Changes to a nanobody against ribosomal protein bS20

The starting design is a 125-residue nanobody with no reliably predicted position on its target, bS20, a protein of the bacterial small ribosomal subunit.

Target sequence: MPRIKSQIARLKTNQRDNVVNKTRKSQLKTAIKKFEAVLATNNKDEILKATKQVESVIDSTARTGTIHRNKASRTKSRIQKQINKIMGAK

Starting nanobody: EVQLVESGGGVVQPGRSLRLSCAASGFTYSFYSMHWVRQAPGKGLEWIGNIYPDEGAYYNPSLKSLVTISRDDSTNTLYLQMNSLRAEDTAIYYCARDIFSFGYDPGELDLFDSWGKGTLVTVSS

This is the structural model for those sequences.
Amino acid sequence: MPRIKSQIARLKTNQRDNVVNKTRKSQLKTAIKKFEAVLATNNKDEILKATKQVESVIDSTARTGTIHRNKASRTKSRIQKQINKIMGAK
Amino acid sequence: EVQLVESGGGVVQPGRSLRLSCAASGFTYSFYSMHWVRQAPGKGLEWIGNIYPDEGAYYNPSLKSLVTISRDDSTNTLYLQMNSLRAEDTAIYYCARDIFSFGYDPGELDLFDSWGKGTLVTVSS
């Protein structure tokens, strides 16, 4: 794993656009909740569609600086691991 | 309906150890990075560390030698082991759920979308 813990301790960032960041973070939370609901359906076609949607929101949130790129990359990687389990086991 | 319930707090003497627990329910626990955060009287929130569902734990460097975070995904329980407690460790200790499955980044405490009520630890001689 990357040396994330040393960066976490030293990269205390006060994001300069806190109001915009809070709105974008809420949009991210909503997208993740929708994705989780689709995962519960076990419908592979709907899961693939929802995966593209949630990854798009994650990437957009990282592009605007609302979340760190490392958080975005880890989230997408873990989403793919869960998708692989669902698609491979079911 | 997400619930996080901390327990194990209380009054302990300096130099002792204490293990806190956080019982999680209402969500798929194994998807989420979980965090411990504390707030000493009159102070702001201090991030203690997190534990990923598949990578282990990461710590605030100033606390790393004093704490260990673990999780038991079979019982949906998060743990904080604290050793060699000092008076300055007196605080309310919270567990928190990260948005999905990620570790702490500086300034991202507002991406913890669920918090427990906290458990008070008082280190007093």

Every statement about binding comes from a prediction of the interface, so structures and outcomes alike are computed, not measured. Residues are numbered sequentially along each chain, with no antibody scheme. Each mutant is made from, and compared with, the best design so far, called the working design.

1. D105Q removes a negative charge from CDR3, at a residue whose partners cannot be assigned without a settled pose. Predicted binding is essentially unchanged. The mutant has no dependable placement either, so there are no contacts to interpret, and the starting sequence remains the working design.

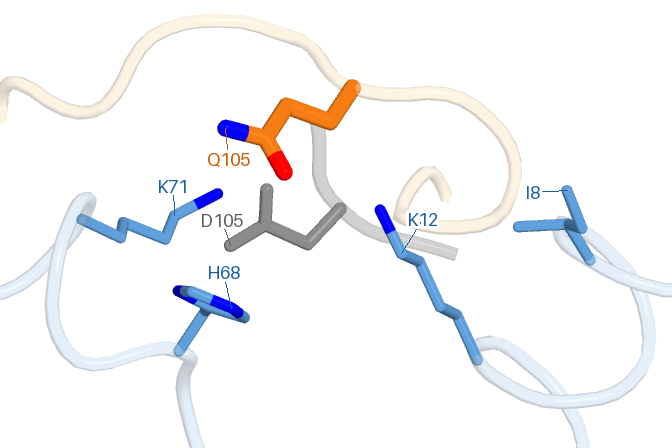
D105Q, with the old side chain in gray, the new one in orange, and target residues I8, K12, H68 and K71 in blue. Each close-up shows one of several predicted models, with close polar atoms joined by dashes; the text follows the consensus of the predictions, so the two can differ.

2. N50Y+F102G adds an aromatic ring in CDR2 and removes one from CDR3, again with no earlier contacts to go on. Predicted affinity increases, and this becomes the working design. The nanobody now has a defined pose, with the G102 backbone hydrogen-bonded to target R74 and Y50 grazing target R74 and R78. Losing the phenyl ring may let the loop approach the helix, though this mutant cannot separate the changes.

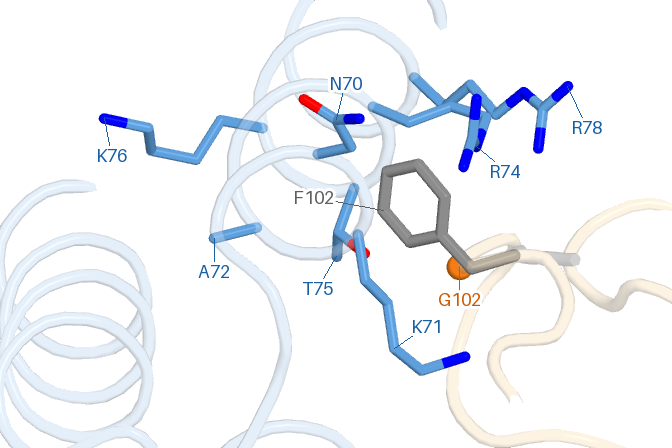
F102G among target residues including K71, R74, T75 and R78.

3. I99G strips away a CDR3 side chain that rests against target L28, K29 and I32. The change is predicted to be severely damaging, and the defined pose is gone. The isoleucine probably anchors the loop on this hydrophobic patch, whereas glycine leaves it uncovered and loosens the backbone.

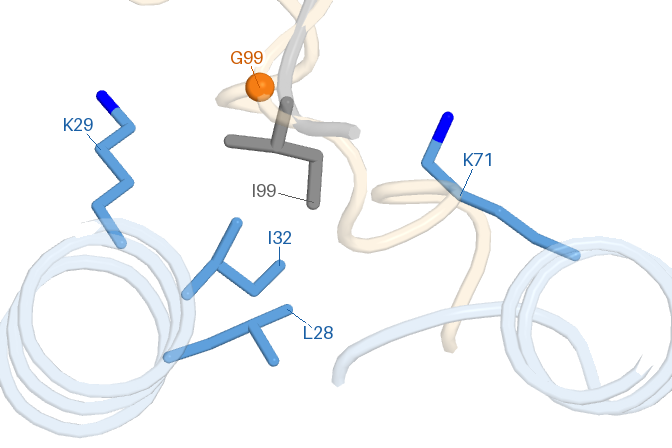
I99G laid onto the earlier pose, with target L28, K29, I32 and K71.

4. D98F puts a large ring in place of a CDR3 aspartate that only brushes target K71. Predicted affinity decreases sharply, and the mutant cannot be placed reliably. So slight a contact does not explain the loss; the aspartate may support the loop's shape, or the ring may not fit.

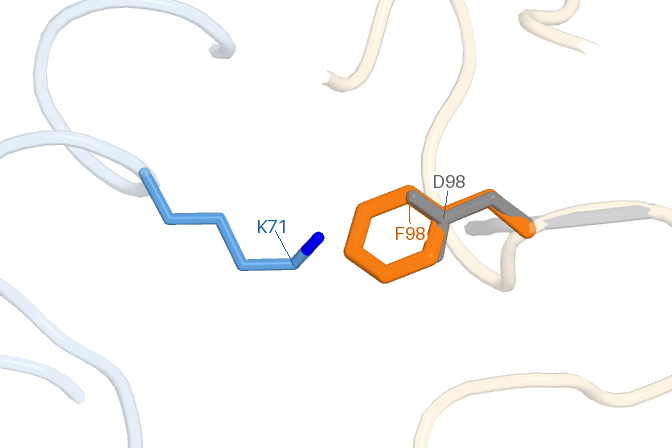
D98F superimposed on the earlier pose, beside target K71.

5. D110P replaces a CDR3 aspartate that lies against target K25, forms a salt bridge with it, and has a backbone hydrogen bond with target K29. The predicted effect is strongly negative. No clear pose survives. Proline both removes the charge and restricts the backbone, and either could be responsible.

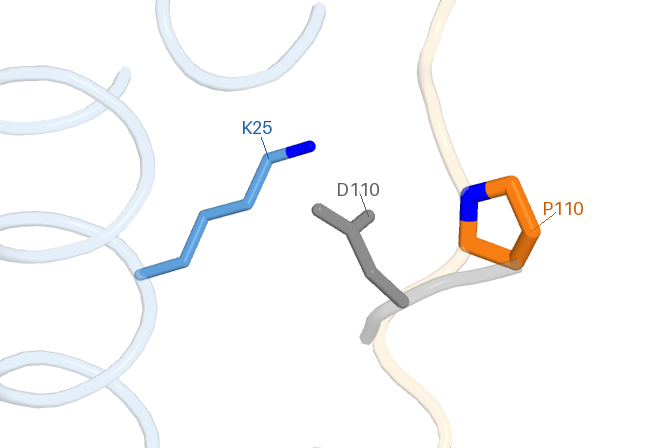
D110P laid onto the earlier pose, with target K25.

6. S101Q+G102W enlarges neighboring CDR3 residues. S101 sits against target R78 and has a backbone hydrogen bond with it, while the G102 backbone bonds to target R74. Predicted binding is greatly reduced, with no trustworthy pose. Tryptophan could well obstruct a segment running so close to the helix, but the glutamine's share is unknown.

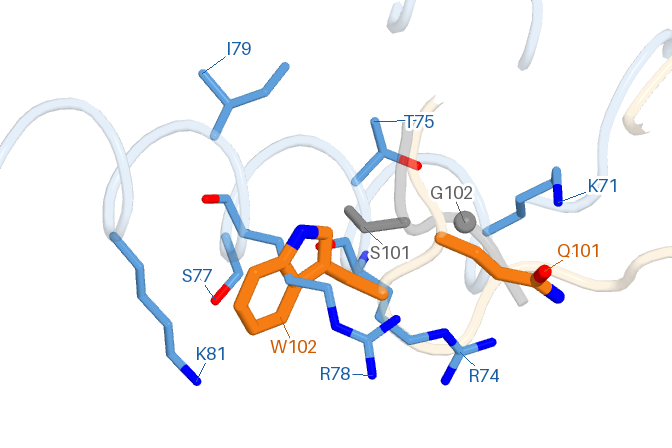
S101Q+G102W on the earlier pose, with target residues including R74, T75, R78 and I79.

7. E55F+F112P changes a CDR2 glutamate salt-bridged to target R78 and a CDR3 phenylalanine in marginal contact with target K29. Together they are predicted to be very damaging, and the nanobody's placement becomes uncertain. The lost charge pair and a proline distorting the base of CDR3 are both plausible causes.

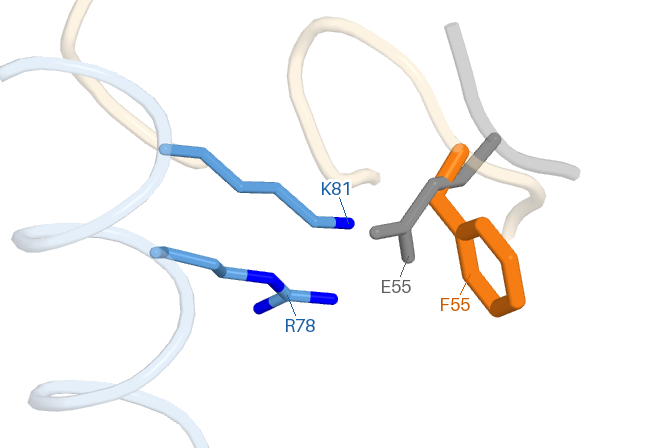
E55F superimposed on the earlier pose, with target R78 and K81.

8. S101N gives an amide to the serine that lies against target R78 and shares a backbone hydrogen bond with it. The change is predicted to be tolerated, without clear gain, and is not kept. N101 makes the same contacts. Elsewhere, binder F31 gains a backbone hydrogen bond to target Q82, and binder I99 and F100 shuffle their packing partners, apparently to no net effect.

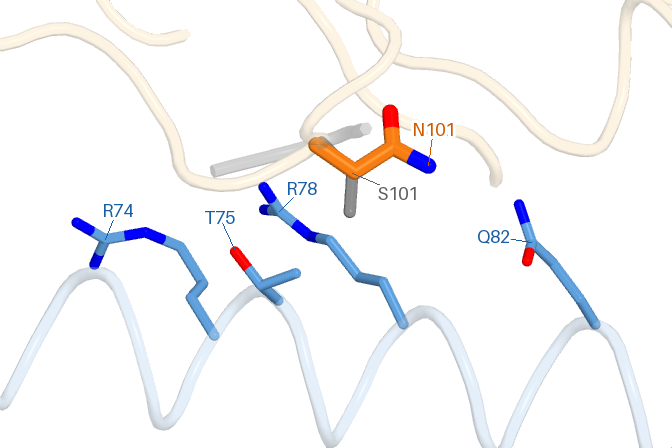
S101N with target R74, T75, R78 and Q82.

9. S101L makes that same serine, beside target R78, larger and hydrophobic. Predicted affinity increases greatly, and the leucine is carried forward. L101 retains the backbone hydrogen bond, while the gains lie elsewhere: binder F31 now meets target I32 and F35, and binder I99 reaches target K33, although I99 and F100 give up some other packing. Leucine may seat the loops better in a way the similarly sized but polar asparagine does not.

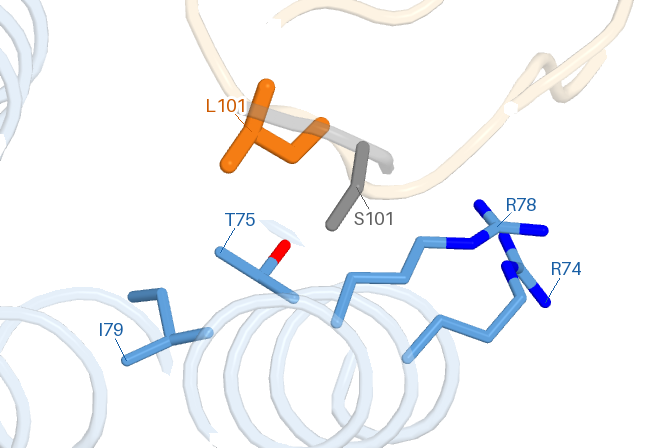
S101L with target R74, T75, R78 and I79.

10. P53Y replaces a CDR2 proline just within reach of target K85. Predicted binding is reduced. The tyrosine does lie against K85, and binder S30 gains a hydrogen bond to that lysine, but binder L111 loses its packing with target K71. The proline may be more useful for shaping CDR2 than the ring is for adding contact.

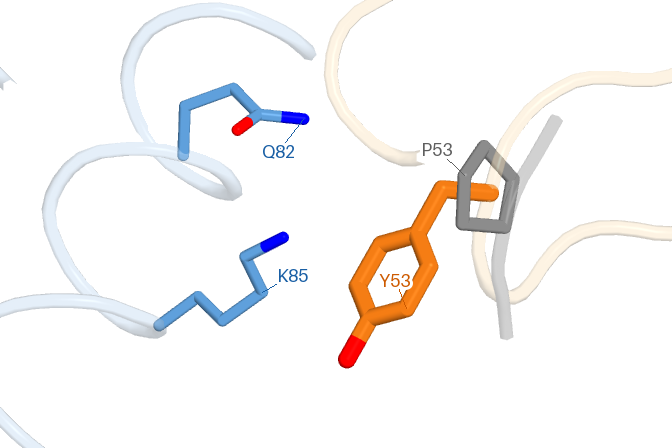
P53Y beside target Q82 and K85.

11. F31R+L111F alters both CDR1 and CDR3. F31 nestles among target I32, F35, E36, L39 and Q82, and L111 rests on target K25 and K71. The predicted effect is negative. R31 forms a salt bridge with target E36 but leaves I32 and F35, while F111 spreads onto target L28, K29 and I67. These gains may not repay the lost hydrophobic contact at position 31, though either change could be at fault.

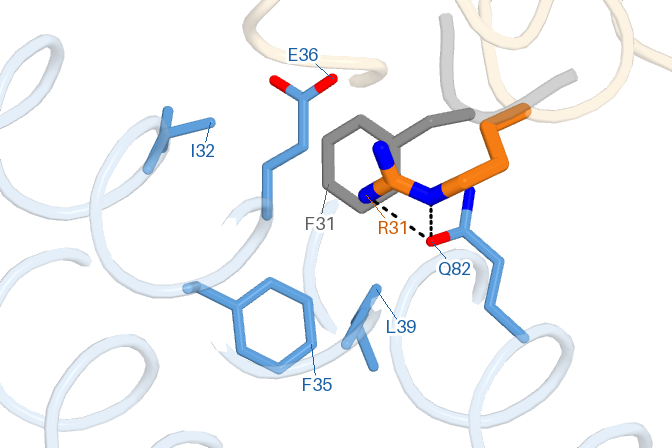
F31R with target I32, F35, E36, L39 and Q82.

12. S30G+D110T changes a CDR1 serine with a backbone hydrogen bond to target Q82, and the aspartate paired with target K25. Predicted affinity decreases steeply. The pose shifts: G30 keeps its bond, but T110 only skims target K25 and K71, and binder F100 loses contacts with target K29 and T75. The missing salt bridge is a reasonable suspect, though extra flexibility from glycine cannot be excluded.

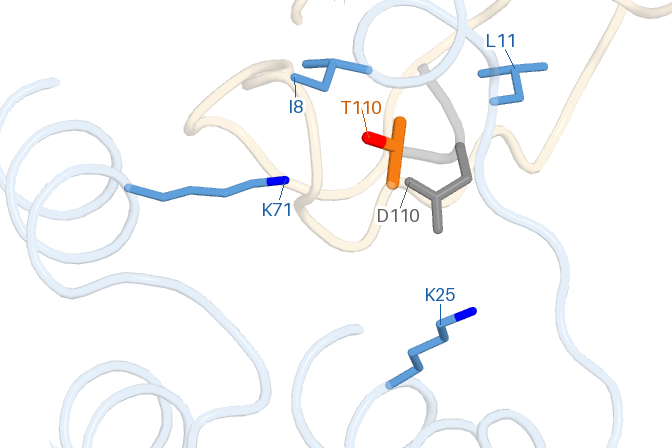
D110T with target I8, L11, K25 and K71.

13. G102L adds a side chain to the glycine whose backbone now hydrogen-bonds to target R74 and T75. This is predicted to be highly damaging, and no convincing pose remains. As a single change, it suggests that the loop has no room for bulk here, or needs a backbone conformation that favors glycine.

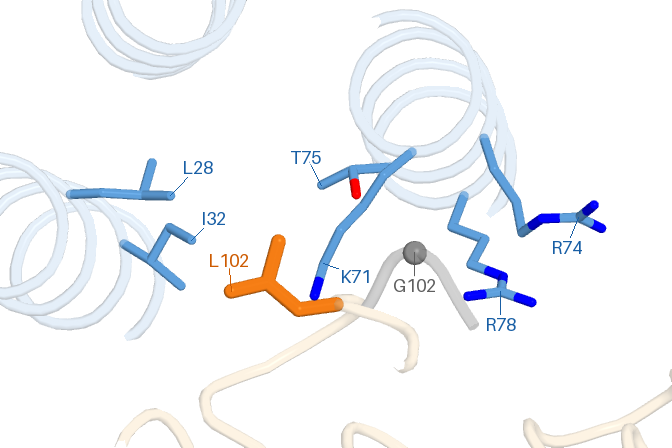
G102L among target residues including K71, R74, T75 and R78.

14. L111D puts a carboxylate where leucine lies against target K25 and K71. Predicted binding is improved, and the mutant becomes the working design. D111 forms salt bridges with both lysines. Leucine can use only their hydrocarbon stems, so matching their positive charge probably suits this spot better.

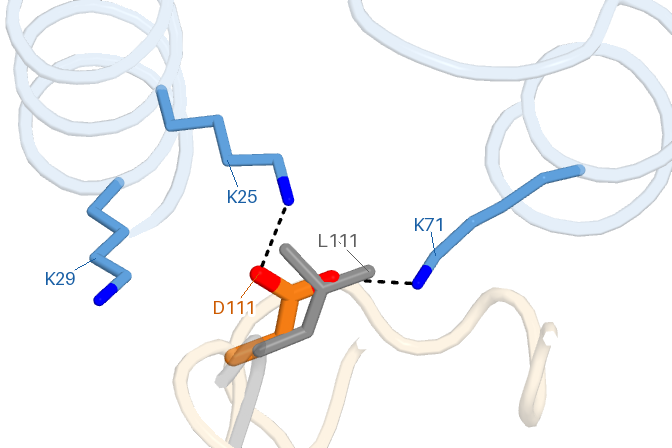
L111D with target K25, K29 and K71.

15. F31Y adds a hydroxyl to the ring lodged among target I32, F35, E36, L39 and Q82. The predicted effect is large and negative. Y31 keeps only target L39 and Q82. Binder D54 gains a salt bridge to target K85, but binder E108 loses one to target K71, and binder F100 loses its bond to target T75. The longer, more polar side chain probably cannot settle into the hydrophobic patch.

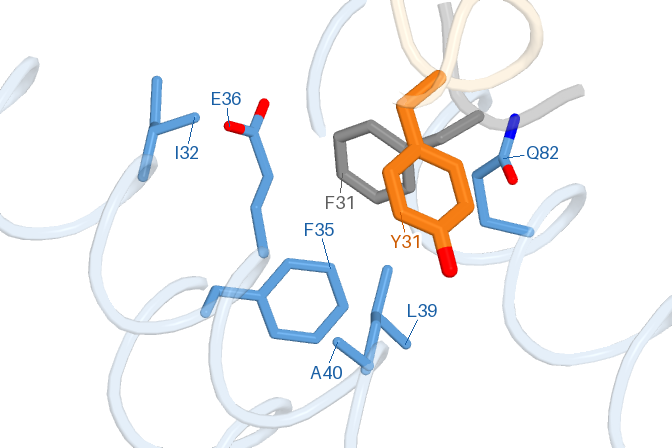
F31Y among target residues including I32, F35, E36, L39 and Q82.

16. Y50N+F100L restores the original asparagine in CDR2 and trims a ring from CDR3. Y50 lies along target R78 and hydrogen-bonds to it; F100 contacts target K25, L28, K29 and K71, with a backbone bond to T75. Predicted binding is much reduced. In a shifted pose, N50 has no consistent partner, L100 merely grazes target I32 and T75, and binder Y52 and L101 lose their hydrogen bonds to target R78. Y50 may help organize that region, but its role is not isolated.

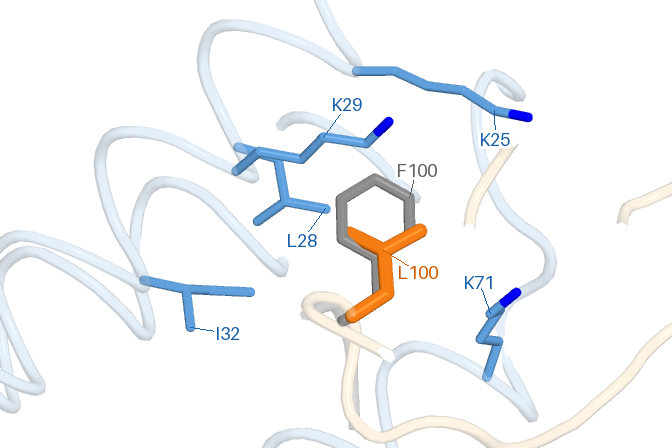
F100L with target K25, L28, K29, I32 and K71.

17. G102F returns the starting phenylalanine to the position whose backbone bonds to target R74. Predicted affinity decreases by a wide margin. The ring finds target I32 and K71 in an altered pose, and binder D105 pairs with K71, but binder F31 comes away from target I32 and F35. Bulk here seems incompatible with the earlier seating, which supports a role for the glycine in the second mutant's gain.

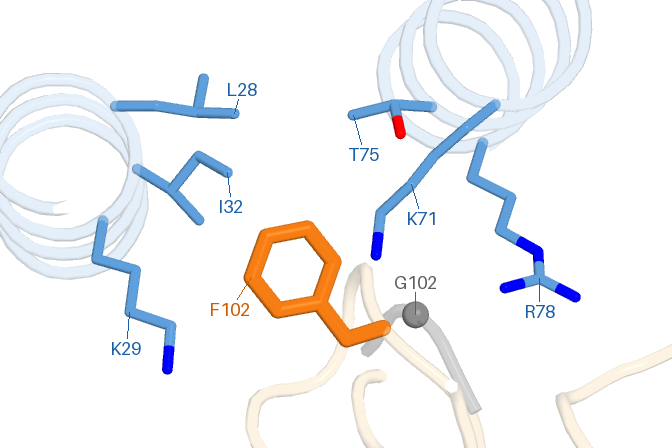
G102F, with the old binder laid onto the new pose and target residues including I32, K71, T75 and R78.

18. F31H puts a smaller, polar ring in place of the phenylalanine contacting target I32, F35, E36, L39 and Q82. It is predicted to be strongly damaging. H31 retains only Q82, and binder I99 and F100 both slip off target K29, despite new contacts from binder L101 and G102. Taken with the tyrosine result, this suggests that the patch needs a nonpolar ring, and that aromaticity alone is insufficient.

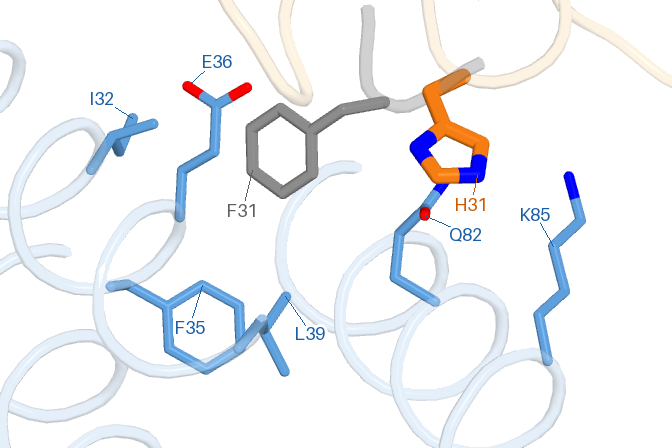
F31H among target residues including I32, F35, E36, L39 and Q82.

19. F100I substitutes a branched aliphatic side chain for the ring against target K25, L28, K29 and K71, at a residue with a backbone bond to target T75. The change is predicted to be advantageous and is kept. I100 holds on to target L28, K29 and K71. Binder D111 settles against target K25 and gains a backbone bond with K29, although salt bridges from binder D105, D110 and D111 to target R74, K25 and K71, respectively, are lost. A more compact residue may let the loop fit better, but these mixed contacts do not fully explain the gain.

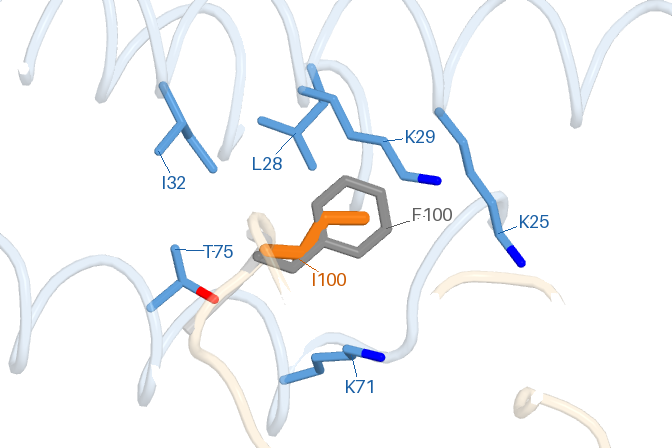
F100I with target K25, L28, K29, I32, K71 and T75.

The best design overall carries N50Y+F100I+S101L+F102G+L111D. Its predicted binding is greatly improved over the start, and its interface is modelled with confidence.

Final nanobody: EVQLVESGGGVVQPGRSLRLSCAASGFTYSFYSMHWVRQAPGKGLEWIGYIYPDEGAYYNPSLKSLVTISRDDSTNTLYLQMNSLRAEDTAIYYCARDIILGGYDPGELDDFDSWGKGTLVTVSS

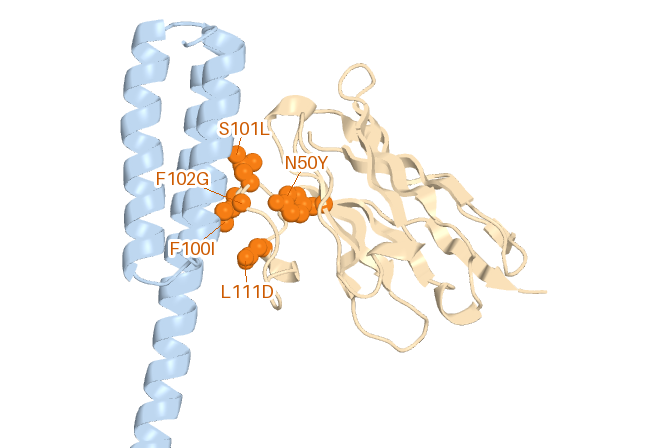
The whole final complex, with the target in pale blue, the binder in pale orange, and side chains that differ from the start as orange spheres.

On this helical, largely basic surface, the predictions favor well-fitted hydrophobic side chains flanked by acids. Binder position 31 is best as phenylalanine, covering target I32, F35 and L39, while isoleucines at 99 and 100 cover the stretch around target L28, K29 and I32. Leucine at 101 lies against target T75 and R78, and glycine at 102 appears to let the backbone come close enough to bond with target R74 and T75.

Around that core, binder Y50, Y52 and E55 surround target R78, binder S30 and Y52 bond to target Q82, and binder Y32 bonds to target E36, though none of these binder residues is tested alone. Acidic side chains suit the lysines, with binder E108 meeting target K71 and binder D111 meeting target K25.

The predictions disfavor bulk at binder position 102, polar rings at 31, glycine at 99, and aromatic replacements for P53 or D98. They also argue for leaving D110 alone, even though its salt bridge is absent from the final model. Above all, they favor preserving the seating of F31 and CDR3, since mutants that add local contacts while disturbing it tend to fare worse.